# Redesigning a Minibinder Surface against DNA Polymerase III Subunit Theta

## The target surface and the starting design

The surface covered by the binder was formed mainly by helical residues of the target, with a loop between them. On one side lay D18, L19, S22, Y26 and L30; on another, H57, Y58, V61 and T64. The loop residues L65 and P66 led towards Y73 and M76. It was thus a largely greasy, aromatic surface with charged and polar groups around it. The target was DNA polymerase III subunit theta from Dickeya, a small protein of the bacterial replicative polymerase core.

Target sequence: MYNIAEKTEDERNKINVDLAASGVAYRERLNIPVIPKDIEEKQPEYLKTYFRERLEHYRQVSKTLPKADSPEYASMRDDVPPSK

The binder was a 93-residue minibinder that met this surface mostly through its helices 3 and 4.

Starting design: SYKEKIEELIELVSLVIEILDIDKNSKKKPIKKFVKKKIKKVLKFIRKFVGRANPQIDALVKKIKKLIKKGKDPEKIRDYLKLLINGLKGAIQ

Predicted structure:
């Protein structure tokens, strides 16, 4: 029996904080401007340490993805529309 | 519409993450073939609708597909799926 529809407020807050942290790491990997401190300040106080821990985790995970300035993505950046 | 399609894909990816998290809590076992098949189908739609215009999303889809083929590293699959949600949200901002 699965109980996937029920989440406490704390569980929901942690999910939101975790997604915020992954969003920062994602933007950093793409050289999209982001200020991690500004995002941290929006998180609930009791979860700010959790945010920082998750951010470092996602920074490590995102290292396995190509950086935004890699040659394979140069033609798809702001200057060039996608092509077939 | 494009935005509505992307929002639907975000919801599907979120559901997959929840299913994977429940398996972690209840039992420690490999990702079921049915779940793998659903993930592959969602990734196919994401690549078709977003991936050609967004290289980071395309890279994420490729990484997840490789992990699914191996049948290992459910933690990495969950991590990449969370990054994928952020990529999809970025595509509609």
């Amino acid at each position: 029996m699965y109980n996937i529809a029920e989440k406490t407020e704390d569980e929901r807050n942690k999910i939101n904080v975790d997604l915020a942290a992954s969003g920062v790491a994602y933007r950093e990997r793409l050289n999209i401007p982001v200020i991690p401190k500004d995002i941290e300040e929006k998180q609930p106080e009791y979860l700010k340490t959790y945010f920082r821990e998750r951010l470092e985790h996602y920074r490590q995970v995102s290292k396995t993805l190509p950086k935004a300035d890699s040659p394979e993505y140069a033609s798809m950046r702001d200057d060039v529309p996608p092509s077939k | 519409s494009y935005k509505e399609k992307i929002e639907e894909l975000i919801e599907l990816v979120s559901l997959v993450i929840e299913i994977l998290d429940i398996d972690k809590n209840s039992k420690k076992k490999p990702i079921k073939k049915f779940v793998k098949k659903k993930i592959k189908k969602v990734l196919k739609f994401i690549r078709k609708f977003v991936g050609r215009a967004n290289p980071q999303i395309d890279a994420l889809v490729k990484k997840i597909k490789k992990l699914i083929k191996k049948g290992k590293d459910p933690e990495k699959i969950r991590d990449y799926l969370k990054l994928l949600i952020n990529g999809l949200k970025g595509a509609i901002q």

All structures and binding changes described here are the output of computational models; none was observed in an experiment. Each mutant was built on the best design so far, and its substitutions were carried forward only if it ranked above that design.

## E18Q, A59M and K82W

Benchmarked against the starting design, the E18Q/A59M/K82W mutant ranked lower for predicted binding. In the starting design, the binder's K82, on helix 4, formed a salt bridge with the target's D18 and lay against Y58, although it also sat near the like-charged R54. A59, on helix 3, touched P66, while E18, on helix 1, had no lasting contact. The model did not settle on a reliable placement for the mutant, so its new contacts could not be read. Loss of the positive charge facing D18 may have contributed, but the three substitutions were not separated. None was kept.

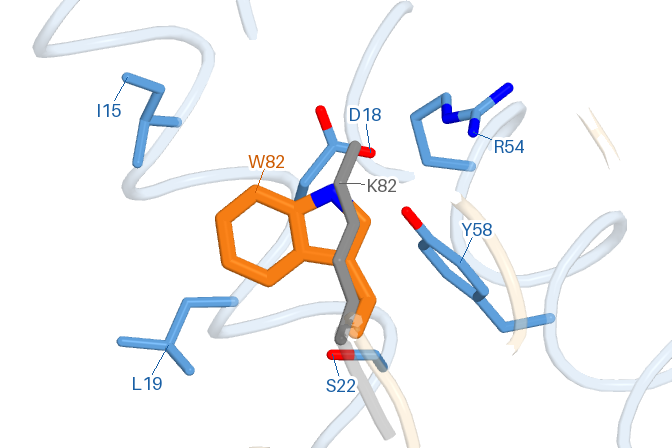
Close-up of K82W, with the old side chain in gray, the new one in orange and the target's I15, D18, L19, S22, R54 and Y58 in blue. Only one of the repeated predictions is pictured each time, with dashes for its possible hydrogen bonds; the description keeps to bonds found in a majority of the models.

## K82N

In our computational screen, K82N alone was predicted to weaken binding by a large margin. The lysine it replaced on helix 4 paired with the target's D18 and packed against Y58. Asparagine is shorter and uncharged, so it could not have restored the salt bridge, which is the likeliest reason for the drop. The mutant's pose was again uncertain, and the starting design remained the best.

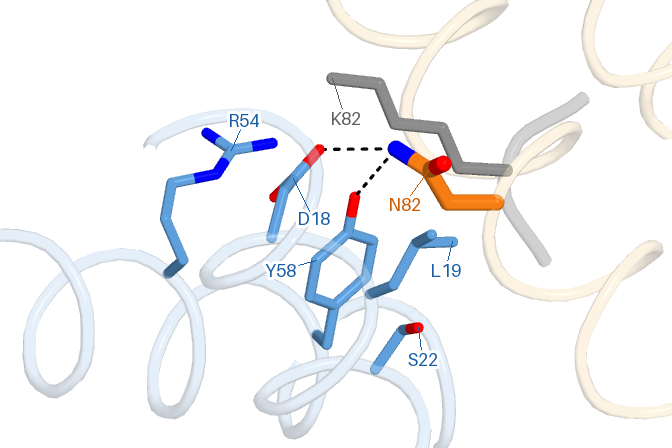
Close-up of K82N with the target's D18, L19, S22, R54 and Y58.

## E18M, L60P and L83Y

With E18M, L60P and L83Y in place, the binder appeared to underperform the best design so far in the predictions. L83, on helix 4, had packed among the target's S22, Y58 and V61, and L60, on helix 3, against L65. E18 had made no steady contact. No trustworthy arrangement of the mutant emerged. Proline tends to disrupt helices, so L60P may have been costly, but the result belonged to all three substitutions together. They were dropped.

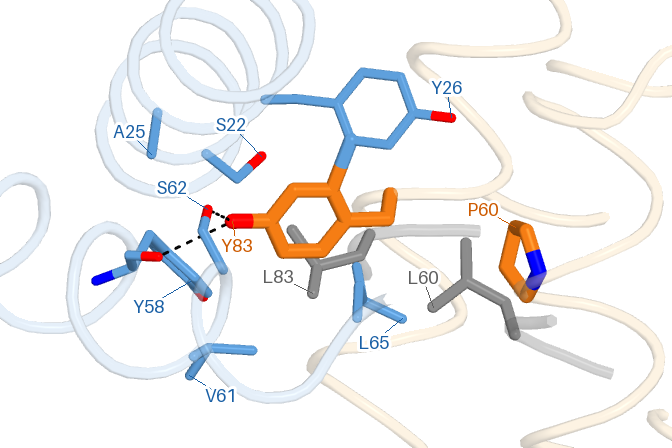
Close-up of L83Y and L60P with the target's S22, A25, Y26, Y58, V61, S62 and L65.

## R52A, A59R and D79P

R52A/A59R/D79P vs. the best design so far: much weaker, by prediction. The binder's D79, on helix 4, had hydrogen-bonded to the target's H57 and packed on H57, Y58 and V61. A59 had rested on P66, and R52, on helix 2, had only grazed M76. The model could not place the mutant with confidence. Proline at position 79 removed an acidic side chain and may have strained the helix, though the other two substitutions could also have contributed. The starting design was retained.

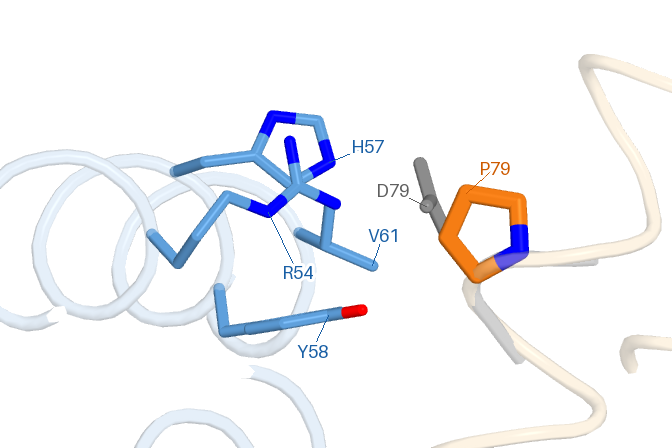
Close-up of D79P, with the mutant laid onto the earlier design's pose, and the target's R54, H57, Y58 and V61.

## P55K

Against the target, the P55K form was predicted to perform worse than the best design so far. P55, on helix 3, packed on the target's Y73 and M76, and its own backbone hydrogen-bonded to Y73. The lysine mutant had no dependable pose. One plausible reading is that a compact, nonpolar residue suited this spot better than a long, charged one. The proline stayed.

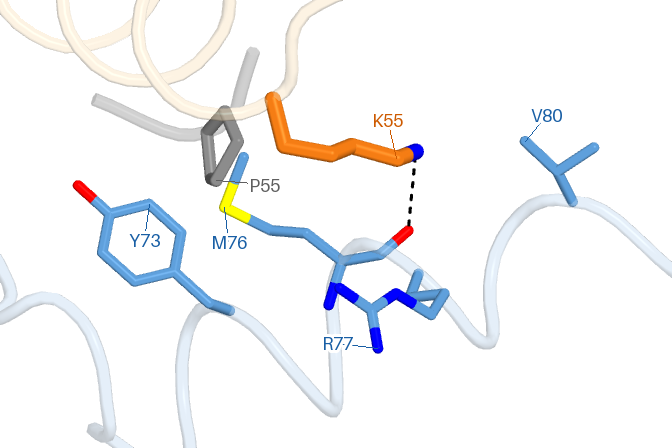
Close-up of P55K with the target's Y73, M76, R77 and V80.

## I22K, Q56E and G87A

For this binder, the combination of I22K, Q56E and G87A was predicted to hinder binding severely. Q56, on helix 3, had packed on the target's Y26, L30 and L65, with its side chain hydrogen-bonded to the backbone of P66. G87, on helix 4, had come only marginally near Y26, and I22, on helix 1, had no steady partner. The mutant's interface was not resolved with confidence, and the contacts could not show which substitution was responsible. All three were discarded.

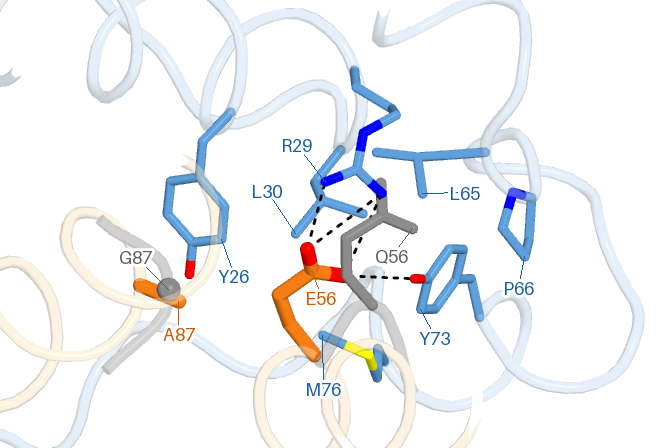
Close-up of Q56E and G87A with the target's Y26, R29, L30, L65, P66, Y73 and M76.

## A59Y and Y80N

Benchmarked against the best design so far, the A59Y/Y80N mutant ranked lower for predicted binding. Y80, on helix 4, had packed on the target's V61 and L65 and hydrogen-bonded to T64; A59, on helix 3, had touched P66. No firm pose was obtained for the pair. Asparagine has no aromatic ring to cover V61 and L65, which may explain part of the loss, but A59Y was not tested separately. Neither substitution was kept.

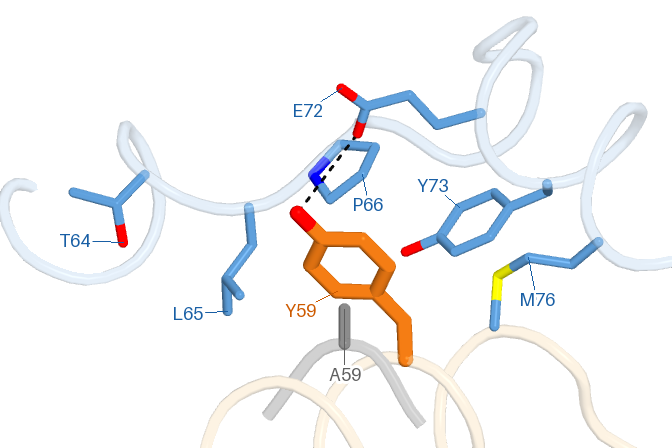
Close-up of A59Y with the target's T64, L65, P66, E72, Y73 and M76.

## G90E

In our computational screen, G90E was predicted to strengthen binding by a large margin. G90, near the end of helix 4, had no steady contact with the target. The new glutamate formed a salt bridge with the target's R27 and packed on R27 and Y26. Elsewhere, the binder's E18 gained a salt bridge with K7. Placing a negative charge beside a positive one probably accounted for much of the gain. G90E was carried forward as the new best design.

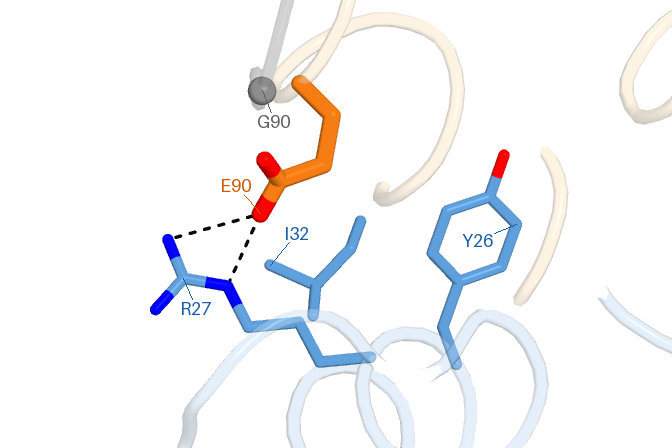
Close-up of G90E with the target's Y26, R27 and I32.

## N54D, L60I and K89E

With N54D, L60I and K89E in place, the binder appeared, by prediction, to underperform the best design so far. In the loop before helix 3, D54 lost the contact that N54 had made with the target's M76. I60 kept L65 and added Y26, while position 89, on helix 4, stayed at the margin near L19. Y80 gained packing on L65, K82 moved away from the like-charged R54, and E90 no longer packed on R27. These mixed changes did not clearly explain the lower rank. The G90E design remained the best.

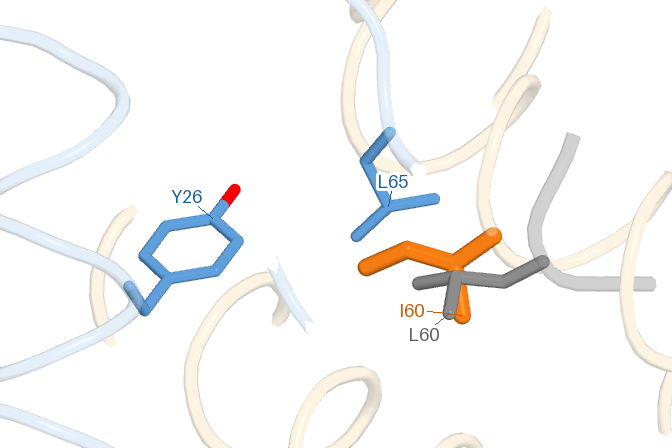
Close-up of L60I with the target's Y26 and L65.

## L83M and N86R

L83M/N86R vs. the best design so far: much weaker, by prediction. Both residues lay on helix 4. L83 had packed on the target's S22, Y26, Y58 and V61, while N86 had hydrogen-bonded to S22 and packed on G23 and Y26. The mutant's placement was unreliable. The larger, charged arginine may have fitted poorly where a small polar side chain had met S22, but the two substitutions could not be told apart. Both were rejected.

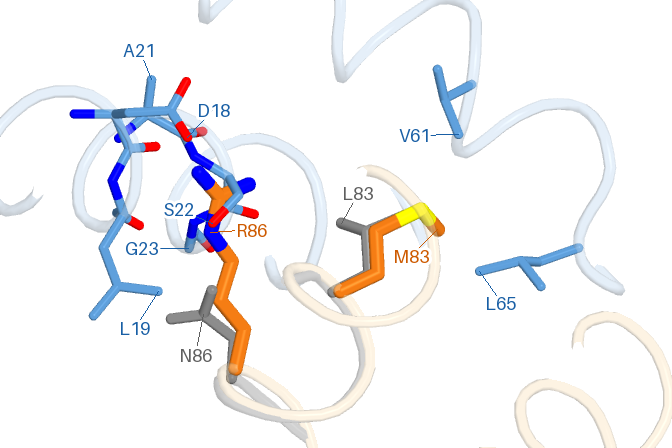
Close-up of L83M and N86R, with the mutant laid onto the earlier design's pose, and the target's D18, L19, A21, S22, G23, V61 and L65.

## N54S and G87F

Against the target, the N54S/G87F form was predicted to perform far worse than the best design so far. N54 had packed on the target's M76, and G87 had lain at the edge of contact with Y26. The model gave no secure pose for the mutant. Phenylalanine is far bulkier than glycine and may have crowded the helix 4 face, although N54S could have contributed. The best design was unchanged.

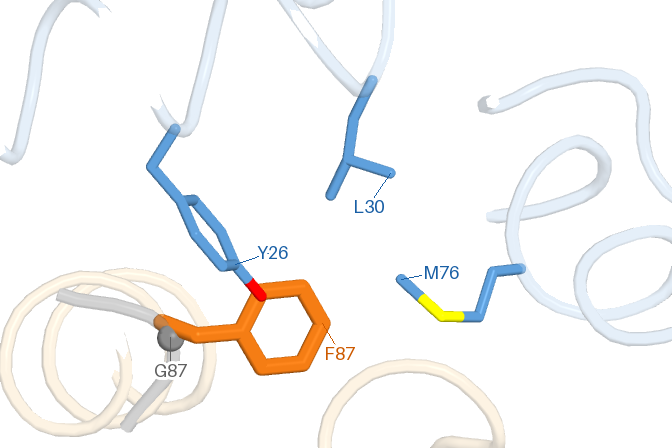
Close-up of G87F, with the mutant laid onto the earlier design's pose, and the target's Y26, L30 and M76.

## G87E

For this binder, G87E alone was predicted to hinder binding severely. The glycine had made only slight contact with the target's Y26, and the glutamate mutant could not be positioned with confidence. The result suggested that position 87 had little room for a side chain, even though a glutamate three residues further along the helix was part of the best design so far. Glycine was retained.

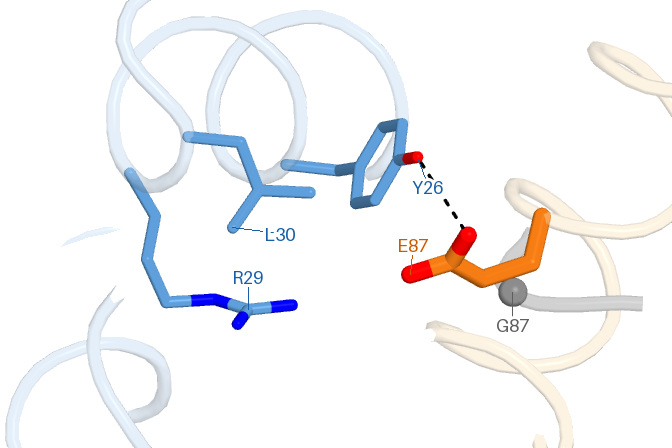
Close-up of G87E with the target's Y26, R29 and L30.

## A59M and K62L

Benchmarked against the best design so far, the A59M/K62L mutant ranked higher for predicted binding. M59 packed on the target's L65, P66 and Y73, where alanine had reached only P66. L62, also on helix 3, packed on M76, R77 and V80, where lysine had made no steady contact. The binder shifted on the surface: the side chain of R47 gained a hydrogen bond to the backbone of V80, D58 one to Y73, and P55 met A68, while K63 lost T64. Greater nonpolar coverage was the probable benefit, shared between the two substitutions. Both were carried forward.

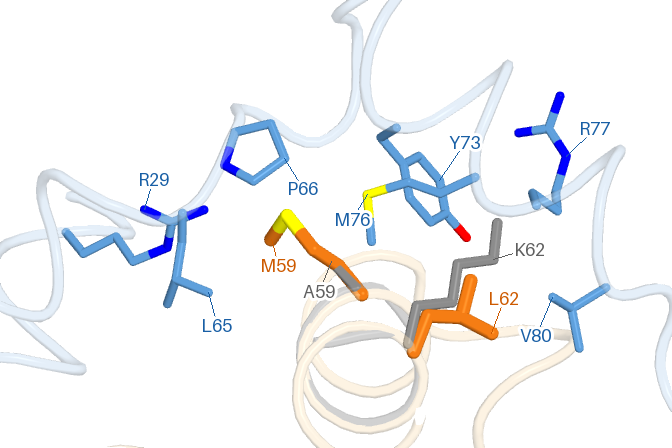
Close-up of A59M and K62L, with the old binder laid onto the new pose, and the target's R29, L65, P66, Y73, M76, R77 and V80.

## P55Y

In our computational screen, P55Y was predicted to weaken binding by a large margin. Proline had packed on the target's A68 and Y73; tyrosine packed on Y73 and M76 instead. Nearby, R47 lost its hydrogen bond to the backbone of V80, and D58 lost both its hydrogen bond to Y73 and its packing there. The bulkier side chain may have cost more in these neighboring contacts than it gained at M76. Proline was kept.

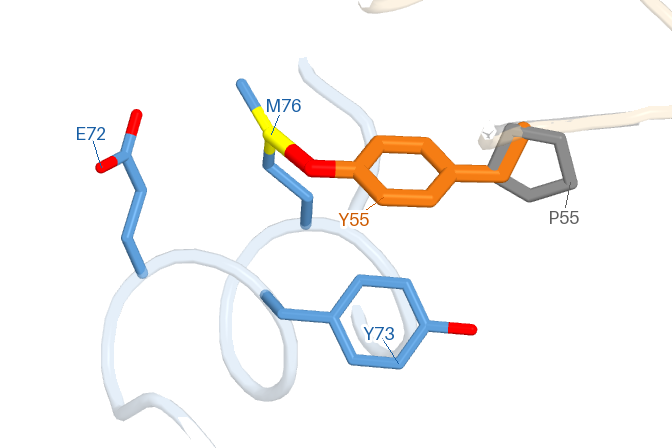
Close-up of P55Y, with the old binder laid onto the new pose, and the target's E72, Y73 and M76.

## Q56E, I57V and L83F

With Q56E, I57V and L83F in place, the binder appeared, by prediction, to outbind the best design so far. After the earlier shift, Q56 had hydrogen-bonded to the target's R29 and packed on L30. E56 formed a salt bridge with R29 and packed on Y26, R29 and L30. F83 touched S22, A25, Y26, Y58, V61, S62 and L65, where leucine had kept only S22. V57 had no steady contact. K63 gained P66 and K82 a hydrogen bond to Y58, while P55 lost A68, N86 lost G23 and E90 lost its packing on R27. The new charge pair and the broad aromatic contact plausibly both helped, but neither was isolated. All three substitutions were carried forward.

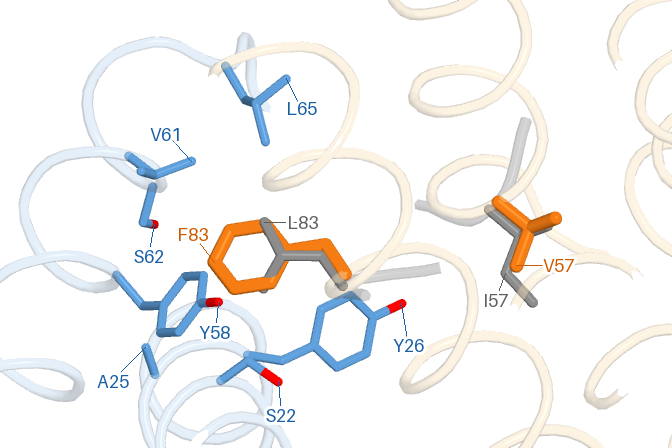
Close-up of L83F and I57V with the target's S22, A25, Y26, Y58, V61, S62 and L65.

## D58V and K65V

D58V/K65V vs. the best design so far: weaker, by prediction. D58, on helix 3, had formed a salt bridge with the target's R77 and a hydrogen bond to Y73. Valine, unable to do either, only skimmed M76. K65 had been marginal near V80, and V65 made no steady contact. E56 gained a hydrogen bond to Y73 and N86 regained G23, but R47 lost its contacts with V80 and P82, and R52 lost its hydrogen bond to the backbone of S83. Loss of the acidic group was the likeliest cause, though K65V was not separated from it. Neither substitution was kept.

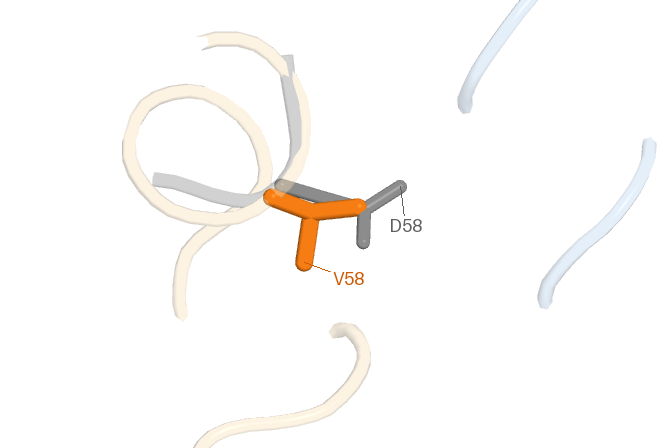
Close-up of D58V, with the old binder laid onto the new pose; no target residue is close enough to be drawn.

## The final design

The overall best design was therefore the one carrying Q56E, I57V, A59M, K62L, L83F and G90E. It ranked far above the starting design in predicted binding, and its modelled interface was confident.

Final design: SYKEKIEELIELVSLVIEILDIDKNSKKKPIKKFVKKKIKKVLKFIRKFVGRANPEVDMLVLKIKKLIKKGKDPEKIRDYLKFLINGLKEAIQ

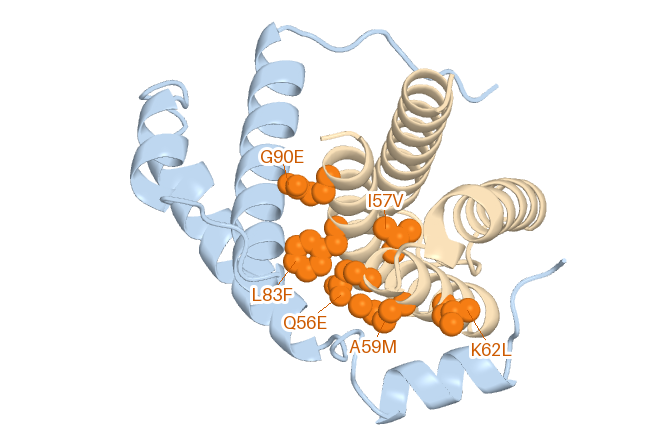
The whole final complex, with the target in pale blue, the binder in pale orange and the side chains that differ from the start as orange spheres.

## What this target wants from a binder

The predictions favored a greasy core ringed by matched charges. On helix 4, position 83 faced the target's Y26, Y58, V61 and L65. Phenylalanine filled it in the best design, whereas tyrosine and methionine appeared only in lower-ranked combinations, so size or greasiness alone was no guarantee. On helix 3, M59 and L62 covered L65, P66, Y73 and M76 in an improved pair. M59 had also appeared in a weaker trio, so its value probably depended on its companions.

Charge was best placed opposite its partner. The clearest cases were K82 facing D18, where asparagine alone was far worse, and E90 facing R27, where glutamate alone was far better. E56 facing R29 was less certain: the same substitution appeared in one much weaker combination and one stronger one. D58 facing Y73 and R77 also seemed worth keeping, with the caveat that it was changed only alongside K65.

The predictions advised against enlarging two positions. P55 did worse as either lysine or tyrosine, each tested alone. G87 did far worse as glutamate alone, and its alanine and phenylalanine forms appeared only in much weaker combinations. The polar contacts of D79 with H57, Y80 with T64 and N86 with S22 also merited preservation, though each was disturbed only together with other changes.